# Refining an antibody against a P-II nitrogen regulator

The target was a P-II family nitrogen regulator from Acidithiobacillaceae. The site was mostly helical, with a charged region around D24, E28, D75 and R78 and a less charged stretch from A81 to N86.

Target sequence: MANAISWIRVTAIVRPQRMDQICDGLAELGVGGVTVSEVEGVGQQRGYSTLRSGAWYQSASHPKVQIETIVAADDADRVVALVTSNAATGEMGDGKIWLEPVLQVVSIREEDGS

Starting antibody Fv: VH: EVQLQQSGPVLVKPGASVKISCKASGYTFTKGLMHWVRQSNGKSLEWIGRINPESGKTSYKHNFKDKASLTVDKSSSTAYMELHSLTSEDSAVYYCARRIDDYWGQGTTLTVSS VL: QAVVTQESALTTSPGETVTLTCRSSTGAVADNGIANWVQEKPDHLFTGLIAGNIYRIPGVPARFSGSLIGDKAALTITGAQTEDEAIYFCALNINKQAVFGGGTKLTVL

Structure prediction before any mutation:
């Protein structure tokens, strides 16, 4: 039995310096709300930090930004293209994007009596 | 099939105002920002502004802020651009475009002549 | 104020690959802009081709592709056809505004 998916949750983990251009592109598409949170990435990417002594050490985690939005299913491919082309730098640690079906979206709002 | 059908050509005198319509069909009207663009001398394109059909919120290029007023009528799936205080320099072809990048109206020729 | 620059004209032949470019005065497109490509054919017929730098609009022939190359956005036509003779505009979304390039007239001989 095939069921139509109406809504898709798009979640991306990206470099912090790519956040603003990605969010600007999402706003232009007219997608709904976009949620952004600061996260730490732990993976195969290696980075270096300085100690107060001036020595270098290898850090286990790196600052990343999580971007989340729920979009109509027919916009999902465009959103993925937008995010991937704007997040990529060509270096390890550019991030990941994934899609999840959403059963129902309900807006939380107070009726406007205007 | 997505279509943007604009109102017909307009000939007016300097100082007049005109209202150009853009009727959308083949998609949910509130999905995607509606942009307005003009083409002068058959060559260069100028972005005028955009409107969010869901909220009615507008954004304008600075030099069009006092020249153009964008509105929508959700019940008829129609976007409108009103142009004020027309001069001969406003003679151009005016287009509506969904998201700037996928569907364009056929254009509305505006001639301002004394 | 951002200025968007495109080649004014390019000539190609049927079957050839041609690349049109789009440059921003504000810096690399990859770092501060989102490129869109539209085609203008005679009688003011505008058709969207590429959105979001790389997304080919449904119905657009697969010979059209978008990319970011160096500091520029690029539109590549792989195997140009005579019906591809047109004017091609890029539009960059910079600081929540659209800025159009001057358009490239592509001639296919």
């Amino acid at each position: 039995m095939a069921n139509a998916i109406s809504w898709i949750r798009v979640t991306a983990i990206v470099r912090p310096q790519r956040m603003d251009q990605i969010c600007d592109g999402l706003a232009e598409l007219g997608v709904g709300g976009v949620t952004v949170s600061e996260v730490e990435g732990v993976g195969q990417q290696r980075g270096y930090s300085t100690l107060r002594s001036g020595a270098w050490y290898q850090s286990a985690s790196h600052p990343k930004v999580q971007i989340e939005t729920i979009v109509a299913a027919d916009d999902a491919d465009r959103v993925v293209a937008l995010v991937t082309s704007n997040a990529a730098t060509g270096e390890m640690g550019d991030g990941k994007i994934w899609l999840e079906p959403v059963l129902q979206v309900v807006s939380i709002r107070e009726e406007d009596g205007s | 099939e997505v279509q943007l059908q604009q109102s017909g050509p307009v000939l007016v005198k300097p100082g007049a105002s005109v209202k150009i319509s853009c009727k959308a069909s083949g998609y949910t009207f509130t999905k995607g920002l509606m942009h307005w663009v003009r083409q002068s001398n058959g060559k260069s394109l100028e972005w005028i502004g955009r409107i969010n059909p869901e909220s009615g919120k507008t954004s304008y290029k600075h030099n069009f802020k006092d020249k153009a007023s964008l509105t929508v009528d959700k019940s008829s799936s129609t976007a409108y651009m009103e142009l004020h205080s027309l001069t001969s320099e406003d003679s151009a072809v005016y287009y509506c475009a969904r998201r700037i990048d996928d569907y364009w109206g056929q254009g509305t020729t505006l001639t301002v002549s004394s | 104020q951002a200025v968007v620059t495109q080649e004014s004209a390019l000539t190609t032949s049927p079957g050839e690959t041609v690349t049109l470019t789009c440059r921003s005065s504000t810096g690399a497109v990859a770092d501060n802009g989102i490129a869109n490509w539209v085609q203008e054919k005679p009688d003011h017929l505008f058709t969207g081709l590429i959105a979001g730098n790389i997304y080919r609009i449904p119905g657009v022939p697969a010979r059209f592709s978008g990319s970011l190359i160096g500091d520029k956005a690029a539109l590549t036509i792989t195997g140009a056809q005579t019906e591809d003779e047109a004017i091609y505009f890029c539009a960059l979304n910079i600081n929540k505004q659209a800025v159009f390039g001057g358009g490239t007239k592509l001639t296919v001989l």

All structures and binding outcomes here were computed, and none was tested experimentally. H: and L: mark the antibody's heavy and light chains, each numbered sequentially, while unprefixed residues belong to the target. Each mutant was built on and compared with the template, the best design up to that point.

## 1. L:D31→Q

Given L:D31→Q, the mutant was expected to fall short of the template in binding the target. The aspartate in CDR-L1 had formed a salt bridge with R18, whereas glutamine only grazed R18 and Q21. A neutral amide apparently could not replace a negative charge facing arginine.

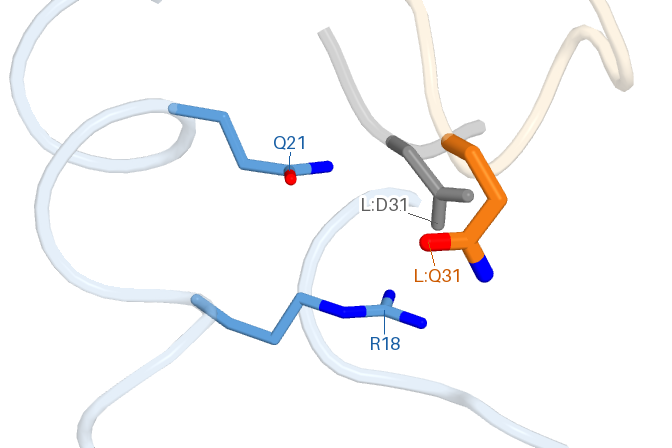
L:D31→Q beside R18 and Q21, with the old side chain gray, the new one orange and target residues blue. Here and below, any dashes link polar atoms that lie close in one sampled model; the description keeps to bonds found in a majority of the models.

## 2. H:I100→L

Once H:I100→L was made, the predicted interaction was strengthened. Isoleucine at this CDR-H3 position had no consistent contact with the target, and leucine just brushed E28. So faint a contact hardly explained the gain, although moving the branch away from the backbone may have suited the loop. This mutant became the template.

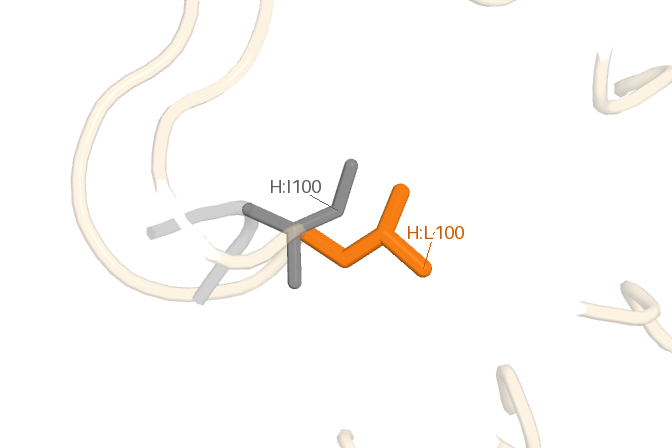
H:I100→L, with no target residue near enough to be drawn.

## 3. L:N32→S

Carrying L:N32→S, the antibody was predicted to bind much as the template did. Asparagine and the smaller serine both made only glancing contact with Q21, so this CDR-L1 position seemingly had little to lose. The mutation was not kept.

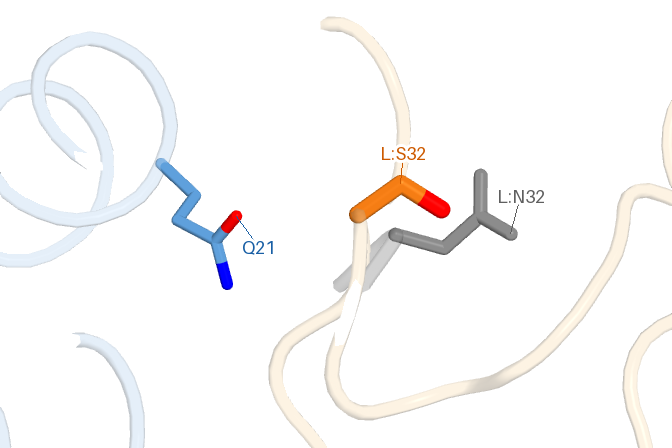
L:N32→S next to Q21.

## 4. L:I54→L

Given L:I54→L, the mutant was expected to bind less well than the template. In CDR-L2, isoleucine had rested against both A81 and S85, but leucine retained only S85. Since the two are isomers, the difference was probably one of shape, with isoleucine better placed to cover the small alanine.

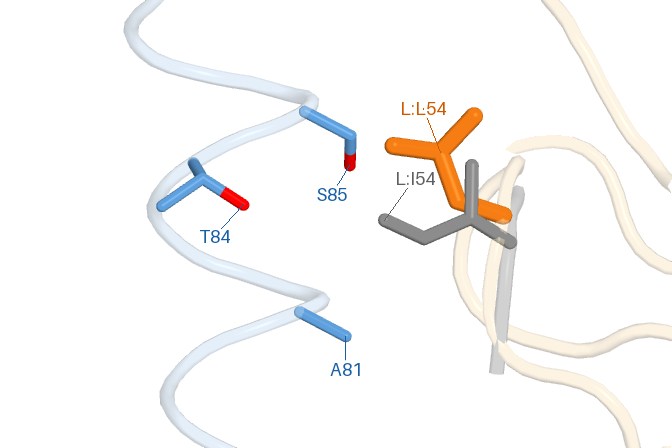
L:I54→L with A81, T84 and S85.

## 5. L:Y55→I

Once L:Y55→I was made, the predicted interaction was severely undermined. The CDR-L2 tyrosine had lain against D77, R78 and A81. The mutant could not be placed reliably on the target, so its contacts were unknown. A broad aromatic ring can cover an arginine and its neighbors, which the compact isoleucine presumably could not do.

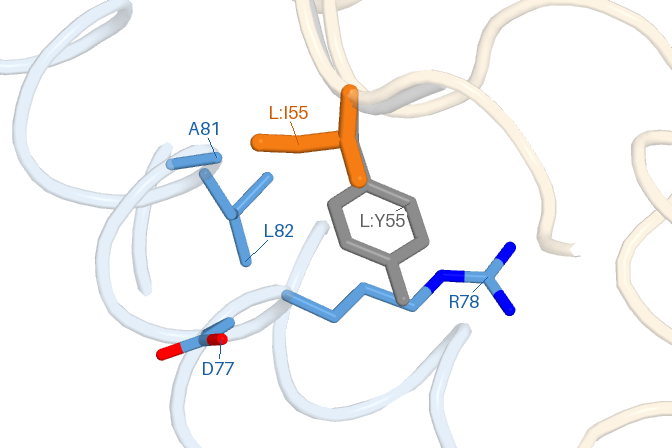
L:Y55→I with D77, R78, A81 and L82, the mutant overlaid on the template's pose.

## 6. L:N93→L

Carrying L:N93→L, the antibody was predicted to be a stronger binder than the template. Asparagine in CDR-L3 had scarcely reached E28, while leucine settled against it. Elsewhere, H:R50 lost its salt bridge to E28. Glutamate has a hydrocarbon stem beneath its charged tip, and covering that stem may have outweighed the lost pairing. This mutant became the template.

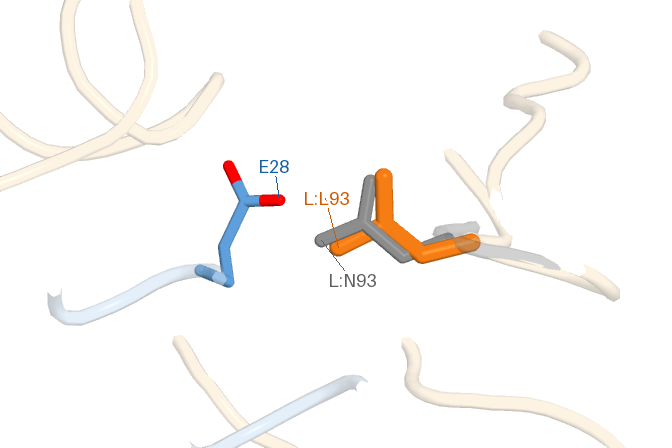
L:N93→L beside E28.

## 7. L:N53→E

Given L:N53→E, the mutant was expected to fall below the template in binding. The CDR-L2 asparagine had hydrogen-bonded to S85, and glutamate bonded to both S85 and N86, so the contacts alone did not explain the decline. One possibility was the cost of stripping water from a charge that found only neutral partners.

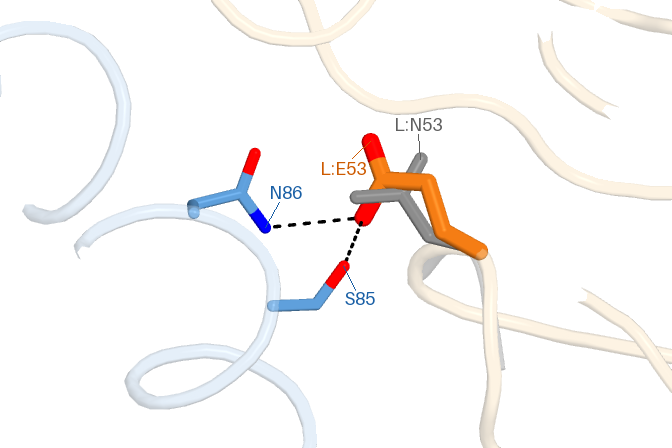
L:N53→E with S85 and N86.

## 8. L:G52→K

Once L:G52→K was made, the predicted interaction stayed about as it was. Lysine kept this CDR-L2 position's backbone hydrogen bond to S85, added one to the G25 backbone, and lay against G25, R78, A81 and L82.

Elsewhere, H:R50 regained its bridge to E28, the L:G33 backbone bonded to N86, and L:N53 pressed against S85. However, H:K31 lost a salt bridge to D75, and H:H35 and H:R99 lost packing against E28. Gains and losses seemed to cancel, and the glycine stayed.

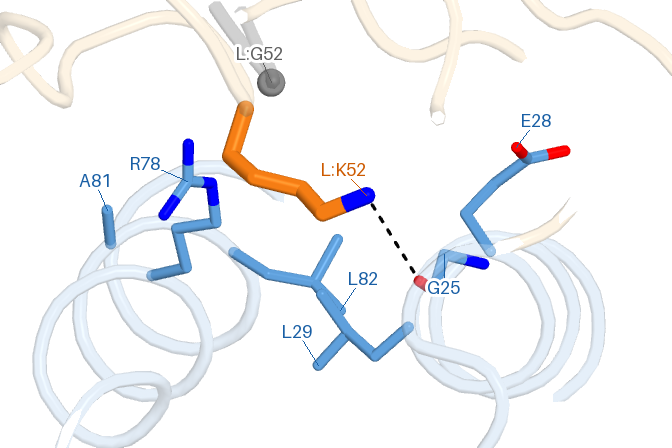
L:G52→K among G25, E28, L29, R78, A81 and L82.

## 9. H:D101→L

Carrying H:D101→L, the antibody was predicted to bind more strongly than the template. The CDR-H3 aspartate had formed a salt bridge with R78, and leucine made no lasting target contact. Next door, however, H:L100 gained a backbone hydrogen bond to E28 and nestled against E28 and L29. H:G32 lost a backbone bond with L29, and H:R99 lost packing against E28.

The benefit therefore looked indirect, perhaps from the loop settling differently while H:D102 remained to pair with R78. This mutant became the template.

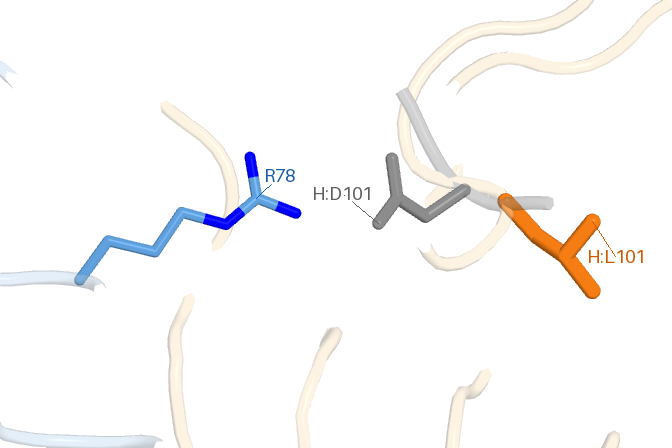
H:D101→L near R78.

## 10. H:L33→M

Given H:L33→M, the mutant was expected to equal the template in binding. Both hydrophobic residues in CDR-H1 sat against A27 and E28 and formed a backbone-to-backbone hydrogen bond with E28, which likely explained the tie. Nearby, H:R50 replaced L:K96 as the salt-bridge partner of D24, while H:K31 lost its D74 bridge and shifted its packing from D75 to G30. Leucine was retained.

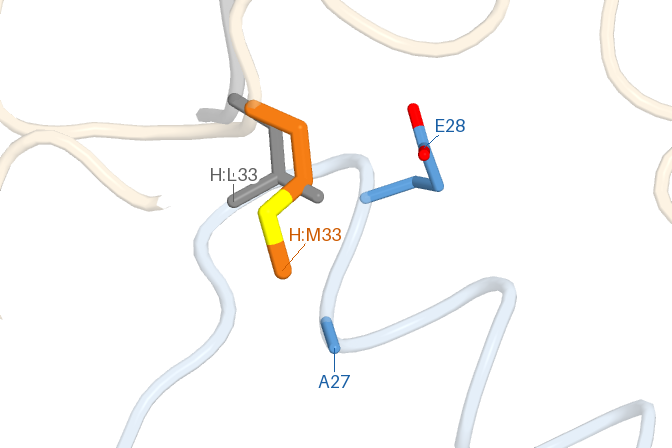
H:L33→M with A27 and E28.

## 11. L:I54→S

Once L:I54→S was made, the predicted interaction was weakened. Serine gave up isoleucine's contact with A81 and only skimmed S85, and new packing between L:I34 and N86 did not compensate. As with leucine at this position, the decline accompanied the loss of A81, suggesting that covering it mattered.

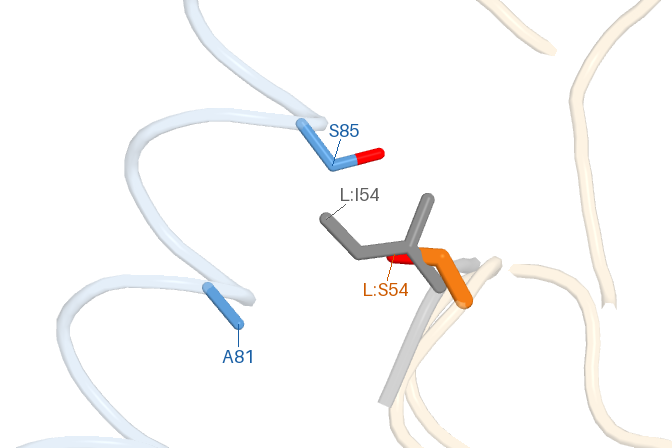
L:I54→S beside A81 and S85.

## 12. L:N53→T

Carrying L:N53→T, the antibody was modelled as a weaker binder than the template. In this template, asparagine hydrogen-bonded to S85 and N86 and also leaned on S85. The shorter threonine kept only a faint contact with S85, although L:I34 gained packing against N86. Together with the glutamate result, this suggested a need for enough reach without a negative charge.

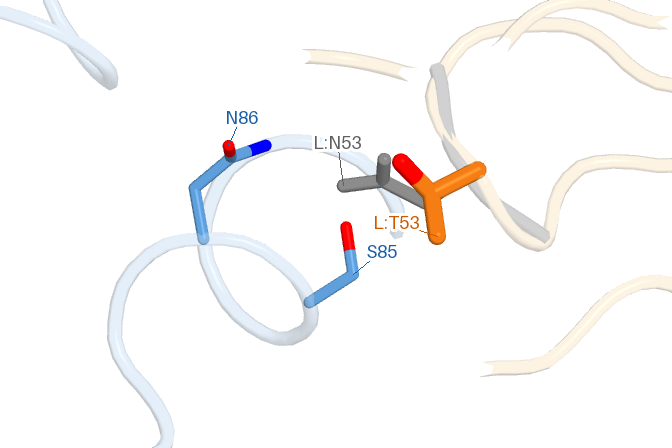
L:N53→T with S85 and N86.

## 13. L:N32→V

Given L:N32→V, the mutant was expected to match the template in binding. Valine, like asparagine and serine, merely brushed Q21, suggesting that polarity mattered little here. The L:A30 backbone lost its hydrogen bond to R18 and H:K31 its packing against D75, at no evident cost. The template was unchanged.

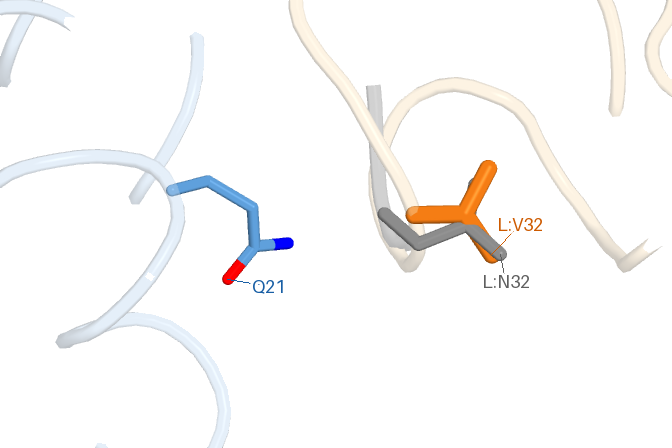
L:N32→V next to Q21.

## 14. H:E54→K

Once H:E54→K was made, the predicted interaction was preserved. Neither side chain at this CDR-H2 position engaged the target consistently, which probably explained why even a charge reversal made little difference. The mutation was not adopted.

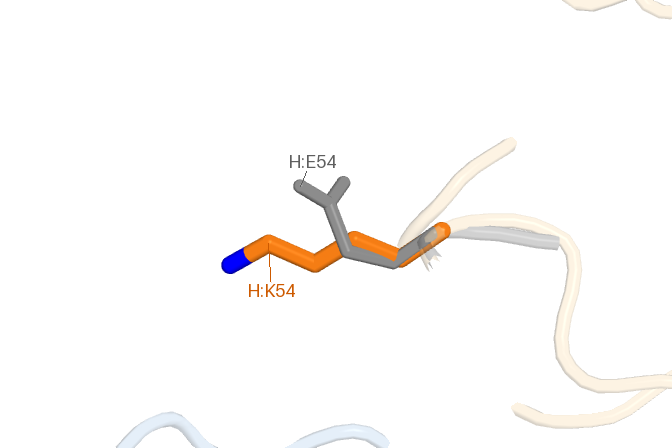
H:E54→K, with no target residue close enough to appear.

## 15. L:N95→S

Carrying L:N95→S, the antibody was predicted to bind about as well as the template. The CDR-L3 asparagine had made no stable target contact, and serine only grazed D24, while H:K31 lost its packing against D75. These changes seemed too marginal to matter, and asparagine stayed.

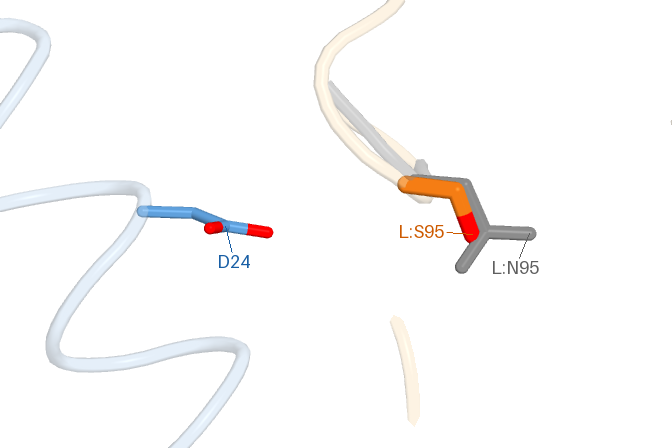
L:N95→S near D24.

## The final design

The best design carried H:I100→L/H:D101→L/L:N93→L. It had a confidently modelled interface and was predicted to bind far better than the starting antibody.

Final sequence: VH: EVQLQQSGPVLVKPGASVKISCKASGYTFTKGLMHWVRQSNGKSLEWIGRINPESGKTSYKHNFKDKASLTVDKSSSTAYMELHSLTSEDSAVYYCARRLLDYWGQGTTLTVSS VL: QAVVTQESALTTSPGETVTLTCRSSTGAVADNGIANWVQEKPDHLFTGLIAGNIYRIPGVPARFSGSLIGDKAALTITGAQTEDEAIYFCALLINKQAVFGGGTKLTVL

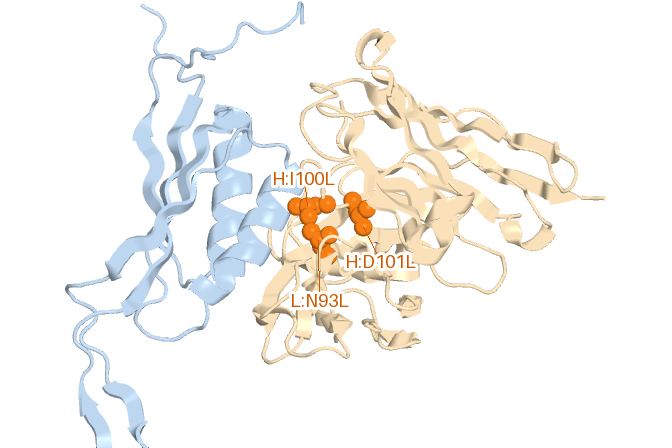
The final complex, with the target pale blue, the antibody pale orange and the side chains that differ from the start as orange spheres.

## What this target wants

The predictions favored hydrophobic cover around E28. H:L33, H:L100 and L:L93 surrounded it, while H:H35 supplied a hydrogen bond. Leucine was also preferred to aspartate at H:101, apparently through its effect on the loop.

Along the helix bearing R78 and S85, they favored the original CDR-L2 residues: a neutral amide at L:53, isoleucine at L:54 covering A81, and an aromatic tyrosine at L:55 against R78 and A81. They also favored an acid at L:31 facing R18. Other charge pairs in the final model, not probed directly, linked H:K31 to D74 and D75, H:R99 to D75, H:D102 to R78, and L:K96 to D24.

The changes to avoid, by these predictions, were removing the L:Y55 ring above all, then reshaping or shrinking L:I54, shortening or acidifying L:N53, and neutralizing L:D31. Positions L:32, L:52, L:95 and H:54 tolerated the substitutions tried, as did H:33 with methionine, but added contacts alone were no guarantee of better predicted binding.